# Tuning a nanobody against a Meiothermus transporter

A leucine on one strand of the target, a Meiothermus transporter or possibly one domain of it, offers a nonpolar foothold among charged neighbors. Here a nanobody directed at that surface is mutated, with each mutant built from and compared with the best design so far, called the template. All structures are computer models, and the binding effects are predicted from them rather than measured.

Target: MRDTTVYLTVQNPLGRDLRLVGASSPVAEMVMLMEDYRETRSGQTIQGMREVKSFLLPKNGQLVLRPGGKHLMLMGLKRPLKEGERLPIRLIFEGKQEAALELKVERR

Starting nanobody: QVQLQESGGGLVQAGESLRLSCAASGGISRFDTMGWFRQAPGKEREFVASILSSGRTHYAMDFVKGRFTISRDNSKNTLYLQMNSLKPEDTAVYYCAAIVVRYDDGINTVTLYWGQGTQVTVSS

Numbering runs sequentially along each chain, not by an antibody scheme. Residues belong to the nanobody unless marked as the target's, like that leucine, target L101.

## H58L, Y103N and V110T

Q: What follows from H58L in CDR2 with Y103N and V110T in CDR3?

A: Predicted affinity falls sharply. In the template, H58 rests on target A100, Y103 on target K104, and V110 on target V10 and L101. The mutant cannot be placed reliably, perhaps because threonine brings a hydroxyl into a nonpolar patch while two rings are lost.

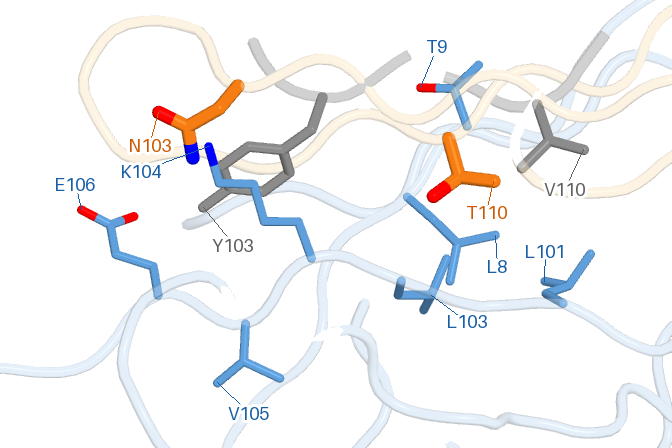
V110T and Y103N near target T9, L101 and K104, with old side chains gray, new ones orange and target residues blue. Throughout, dashed lines are the polar contacts of just the one model drawn; a bond that most other predictions lack is treated as absent in the text.

## I99Y and G106K

Q: How do the CDR3 mutations I99Y and G106K fare?

A: The mutant is predicted to bind far more tightly and becomes the template. Y99 keeps isoleucine's contact with target L101 and also reaches target A99. K106 lies against target E106, which glycine only grazed. Wider coverage and charge attraction could both contribute.

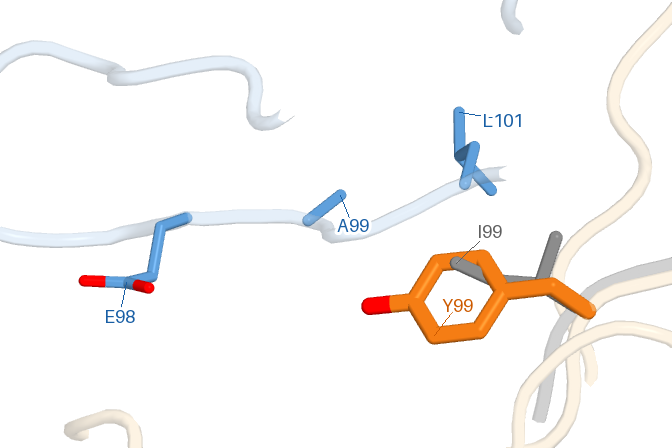
I99Y beside target E98, A99 and L101.

## L52F, R102L and T109I

Q: What happens when L52F in CDR2 joins R102L and T109I in CDR3?

A: The set is predicted to impair binding. F52 meets target A100, L101 and E102 just as leucine did, position 102 stays unengaged, and I109 only brushes the target. The cost may lie nearby: despite some new contacts, S54 loses its hydrogen bond to target E102 and H58 leaves target A100.

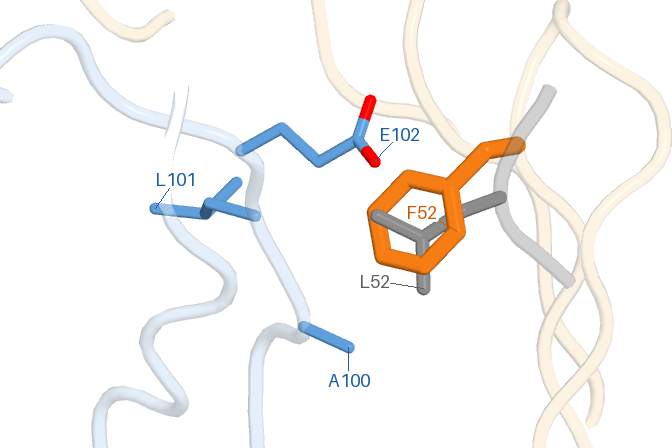
L52F beside target A100, L101 and E102.

## D32S, L52F and T57L

Q: What does D32S in CDR1 do alongside L52F and T57L in CDR2?

A: This mutant is predicted to bind far worse, with no dependable pose. Serine gives up the salt bridge from D32 to target R86, and phenylalanine may crowd the strand around target A100. T57 has no lasting contact to lose.

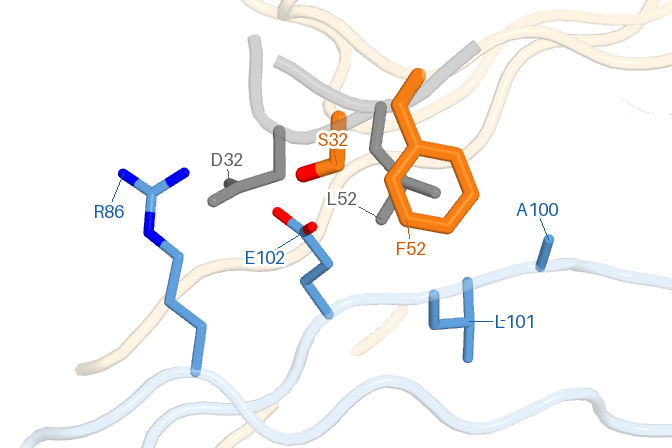
L52F and D32S with target R86, A100 and E102.

## D32N, R102L and K106G

Q: How does removing charges through D32N, R102L and K106G affect binding?

A: Predicted affinity rises, making this the new template. The mutated sites explain little, since the salt bridge to target R86 disappears, contact with target E106 fades, and L102 has no steady partner. The gain may come from a shifted pose, which sets T33 against target A99 and framework F37 against target L14 and Q97.

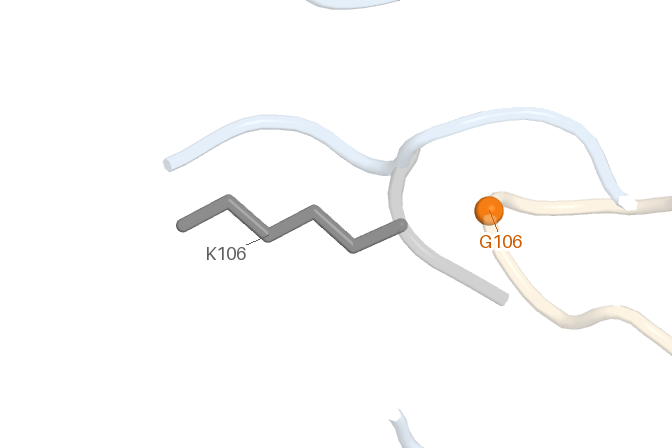
K106G, with the old binder overlaid on the new pose and no target residue near enough to draw.

## T33I and Y103I

Q: What comes of placing isoleucines in CDR1 and CDR3 with T33I and Y103I?

A: The pair is computed to be strongly unfavorable, and its placement is uncertain. In the template, T33 hydrogen-bonds to the backbone of target A100 and Y103 lies along target K104. Isoleucine has neither a hydroxyl nor a flat ring, so both contacts may suffer.

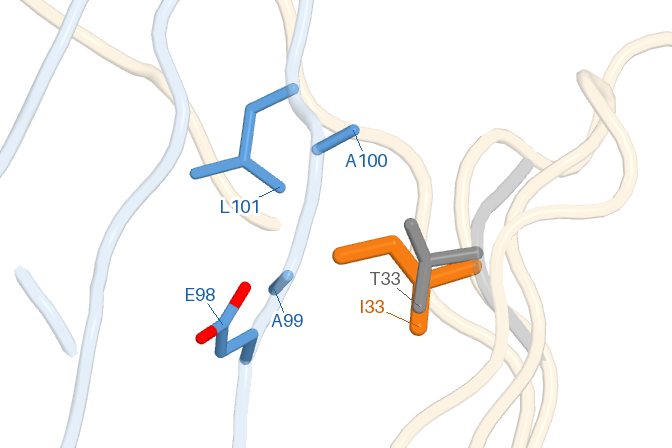
T33I overlaid on the earlier pose, near target A99 and A100.

## G106L and T109G

Q: What is the effect of G106L and T109G in CDR3?

A: Predicted affinity drops steeply, and no convincing complex emerges. G106 hardly reaches the target, but T109 contacts target T9 and Q11. Glycine removes that side chain and may loosen the stretch where N108 and V110 pair with the target's backbone.

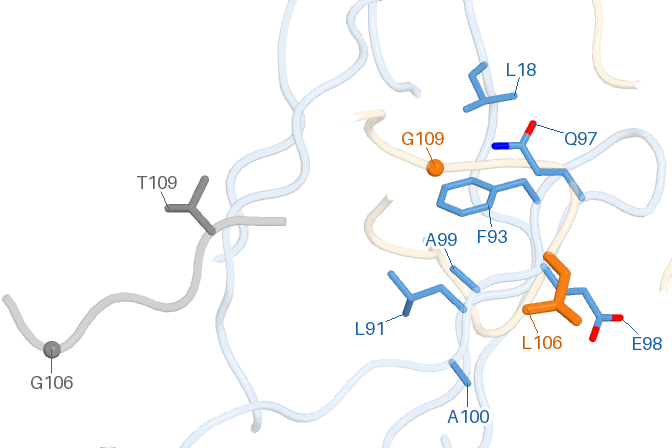
T109G and G106L overlaid on the earlier pose, with target L18, F93 and Q97.

## T33S, S50Y and S53R

Q: How does T33S combine with the CDR2 mutations S50Y and S53R?

A: The mutant is predicted to bind much more weakly. S33 keeps the hydrogen bond to target A100 but loses contact with target A99, suggesting a role for threonine's methyl group. Y50 reaches target A100, while R53 finds no partner. The pose shifts, and framework F37 and R45 leave target L14.

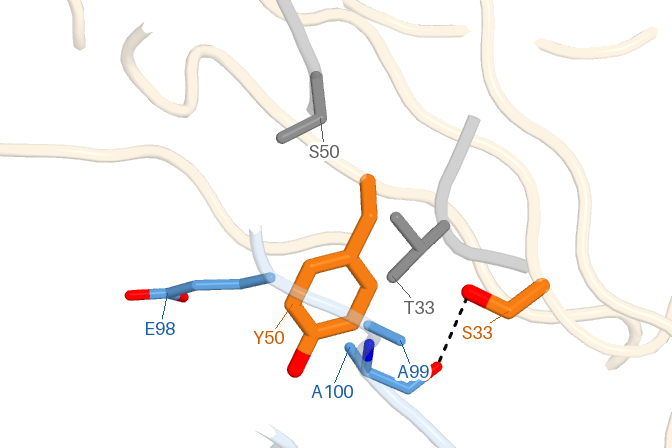
T33S and S50Y beside target E98, A99 and A100.

## Y59E, Y99R and V110L

Q: What results from Y59E in CDR2 with Y99R and V110L in CDR3?

A: Together they are predicted to impair binding severely. R99 touches target L101 but lacks tyrosine's hydrogen bond to target Q97 and its contact with target A99. L110 keeps the nonpolar contacts yet loses backbone pairing with target Q11 as the pose moves. Position 59 gives up only a faint contact with target K96.

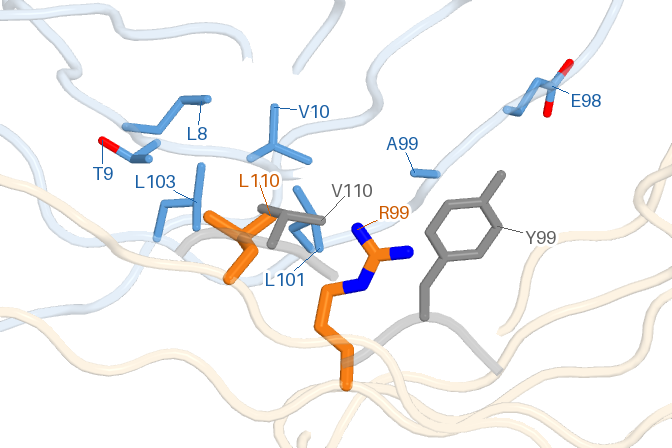
V110L and Y99R among target T9, V10, A99 and L101.

## L52F, Y99W and L112R

Q: How do the larger side chains of L52F, Y99W and L112R fare?

A: Predicted affinity falls a long way. W99 covers target F93, A99 and L101, and the hydrogen bond to target Q97 passes to R112 in CDR3. However, position 112 leaves target P13, position 52 leaves target A99, and the framework loses contacts with target L14 and G15. These losses probably outweigh the added aromatic surface.

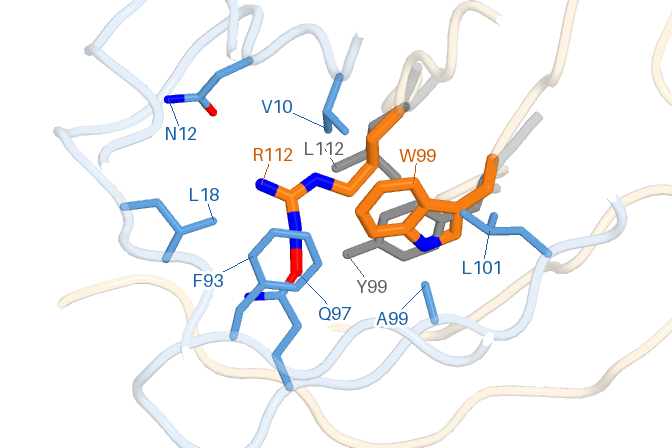
Y99W and L112R near target F93, Q97, A99 and L101.

## S50N, G106K and T109I

Q: What happens with S50N, G106K and T109I?

A: This combination is predicted to improve binding and is carried forward as the template. N50 hydrogen-bonds to the backbone of target E98, which the shorter serine only skimmed. K106 settles against target E106, and Y103 gains a hydrogen bond to that glutamate. I109 keeps threonine's contacts with target T9 and Q11. No single mutation can be credited.

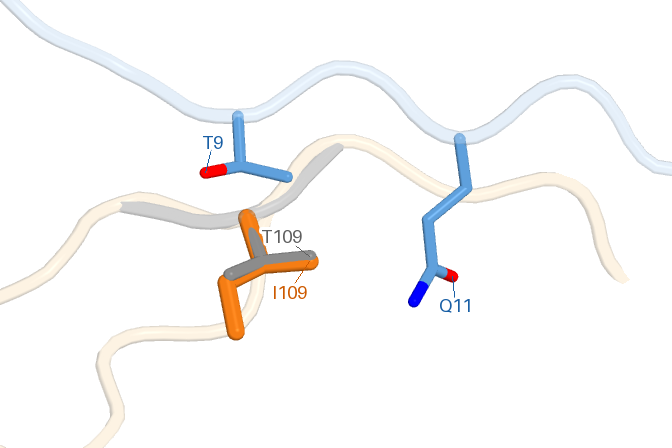
T109I beside target T9 and Q11.

## L52F and V101K

Q: What does L52F do when paired with V101K in CDR3?

A: The mutant is predicted to bind far more weakly and has no trustworthy pose. V101 sits against target L101 and L103, where lysine's charge would probably be costly to bury. Phenylalanine may also disturb leucine's fit against target A99 and A100.

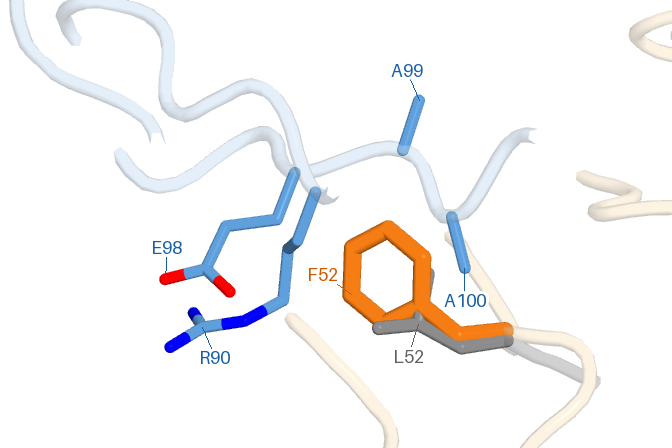
L52F overlaid on the earlier pose, near target R90, A99 and A100.

## T33V, N50S and H58N

Q: How does the template respond to T33V, N50S and H58N?

A: The changes are computed to be highly unfavorable, leaving the binding mode unresolved. In the template, T33 hydrogen-bonds to target A100, and N50 and H58 to target E98. Valine lacks the hydroxyl, and the shorter side chains at 50 and 58 may not reach.

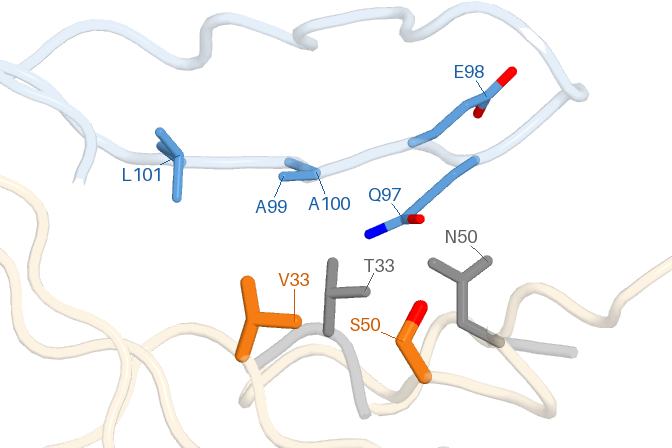
T33V and N50S along target E98, A99 and A100.

## N50H, K106Y and V110F

Q: What follows from introducing rings through N50H, K106Y and V110F?

A: Predicted affinity falls heavily, with no clear docking arrangement. Phenylalanine may be too bulky for valine's place against target V10 and L101. Histidine may miss asparagine's bond to target E98, and tyrosine removes the positive charge beside target E106.

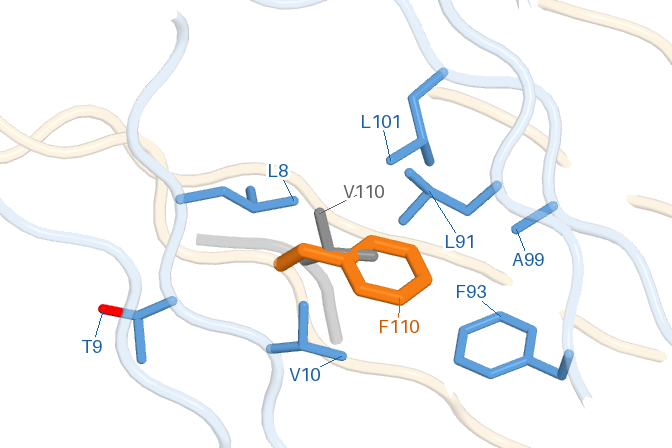
V110F among target V10, F93 and L101.

## T33V and Y103F

Q: What is the effect of T33V and Y103F, which trade away hydroxyls while roughly keeping shape?

A: The mutant is predicted to bind much worse and cannot be positioned with confidence. The side-chain hydrogen bonds from T33 to target A100 and from Y103 to target E106 become impossible. With shape so similar, at least one hydroxyl probably matters.

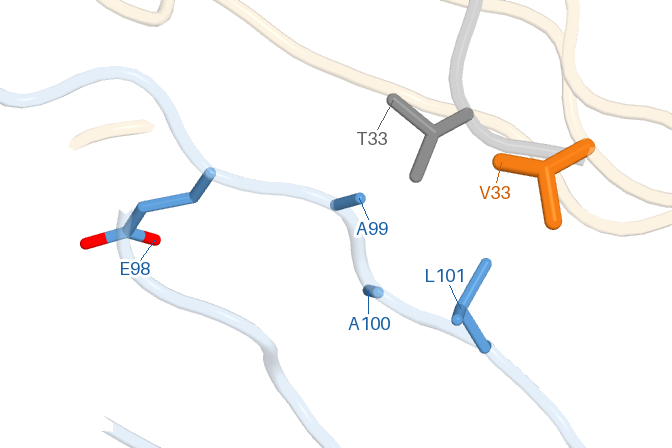
T33V beside target A99, A100 and L101.

## N50S, T57I and I109T

Q: What happens when the reversions N50S and I109T accompany T57I?

A: A large fall in affinity is predicted. S50 loses the backbone bond to target E98, T109 only grazes target T9, and position 57 stays out of the interface. The pose shifts, separating T33 from target A99 and F37 from target L14. N50, I109 or both may help seat the nanobody.

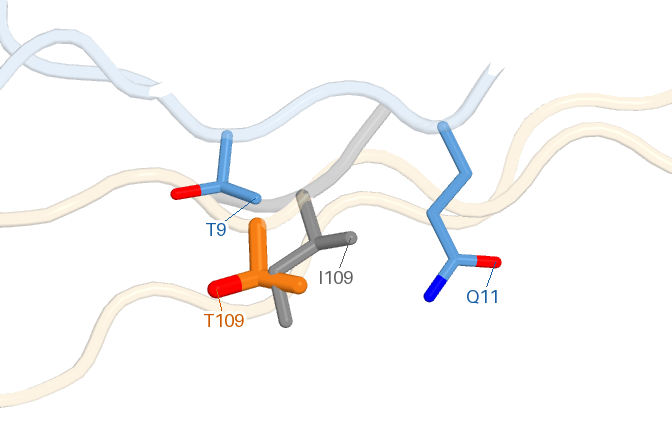
I109T beside target T9 and Q11.

## N50K, V101Y and V110T

Q: How do N50K, V101Y and V110T fare together?

A: They are predicted to impair binding greatly, and no reliable pose is found. Both valines normally meet target L101, where tyrosine may be too large and threonine too polar. Lysine may also overshoot asparagine's partner, the backbone of target E98.

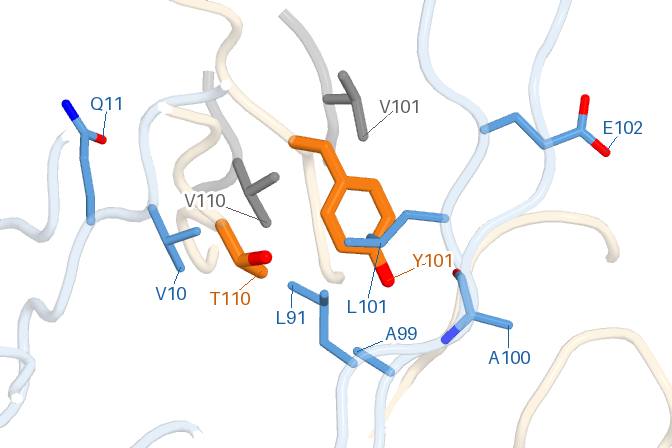
V101Y and V110T overlaid on the earlier pose, near target V10, Q11 and L101.

## S53V, V101H and I109Q

Q: What comes of S53V, V101H and I109Q?

A: The set is computed to be very unfavorable, with no well-defined complex. S53 is peripheral, just brushing target A100. Likelier causes are a polar histidine facing target L101 and L103, or a flexible glutamine replacing the strand-favoring isoleucine over target T9 and Q11.

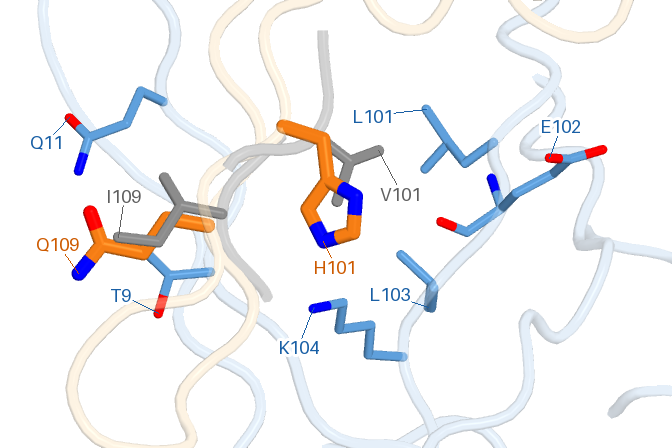
V101H and I109Q with target T9, Q11, L101 and L103.

## The design carrying D32N, S50N, I99Y, R102L, G106K and T109I

The best design overall is the template established by S50N, G106K and T109I. It is predicted to bind far more tightly than the starting nanobody, and its interface is modelled with confidence.

Final nanobody: QVQLQESGGGLVQAGESLRLSCAASGGISRFNTMGWFRQAPGKEREFVANILSSGRTHYAMDFVKGRFTISRDNSKNTLYLQMNSLKPEDTAVYYCAAYVVLYDDKINIVTLYWGQGTQVTVSS

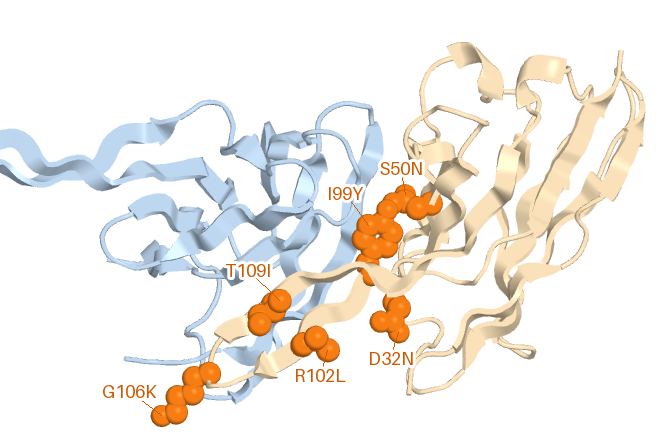
The whole final complex, with the target pale blue, the nanobody pale orange and side chains that differ from the start as orange spheres.

## What this target wants from a binder

Every mutant combines mutations, so preferences at single positions are inferences. The predictions favor a CDR3 that pairs its backbone with the strand bearing target T9 and Q11, through N108 and V110, with I109 lying across it. Compact nonpolar valines at 101 and 110 suit the patch formed by target V10, L101 and L103. Tyrosines at 99 and 103 supply both packing and hydrogen bonds, the latter to target Q97 and E106. Lysine at 106 suits that glutamate, although one gain comes with its removal.

Along target E98 to A100, the models favor hydrogen bonds from T33, N50 and H58, with leucine at 52. F37, R45, L112 and W114 cover the loop at target P13 and L14. The salt bridge to target R86 appears dispensable.

The predictions argue against bulky or polar replacements at 101 and 110, phenylalanine at 52, glycine at 109, replacing T33 or either of those tyrosines, and changes that pull the framework away from target L14.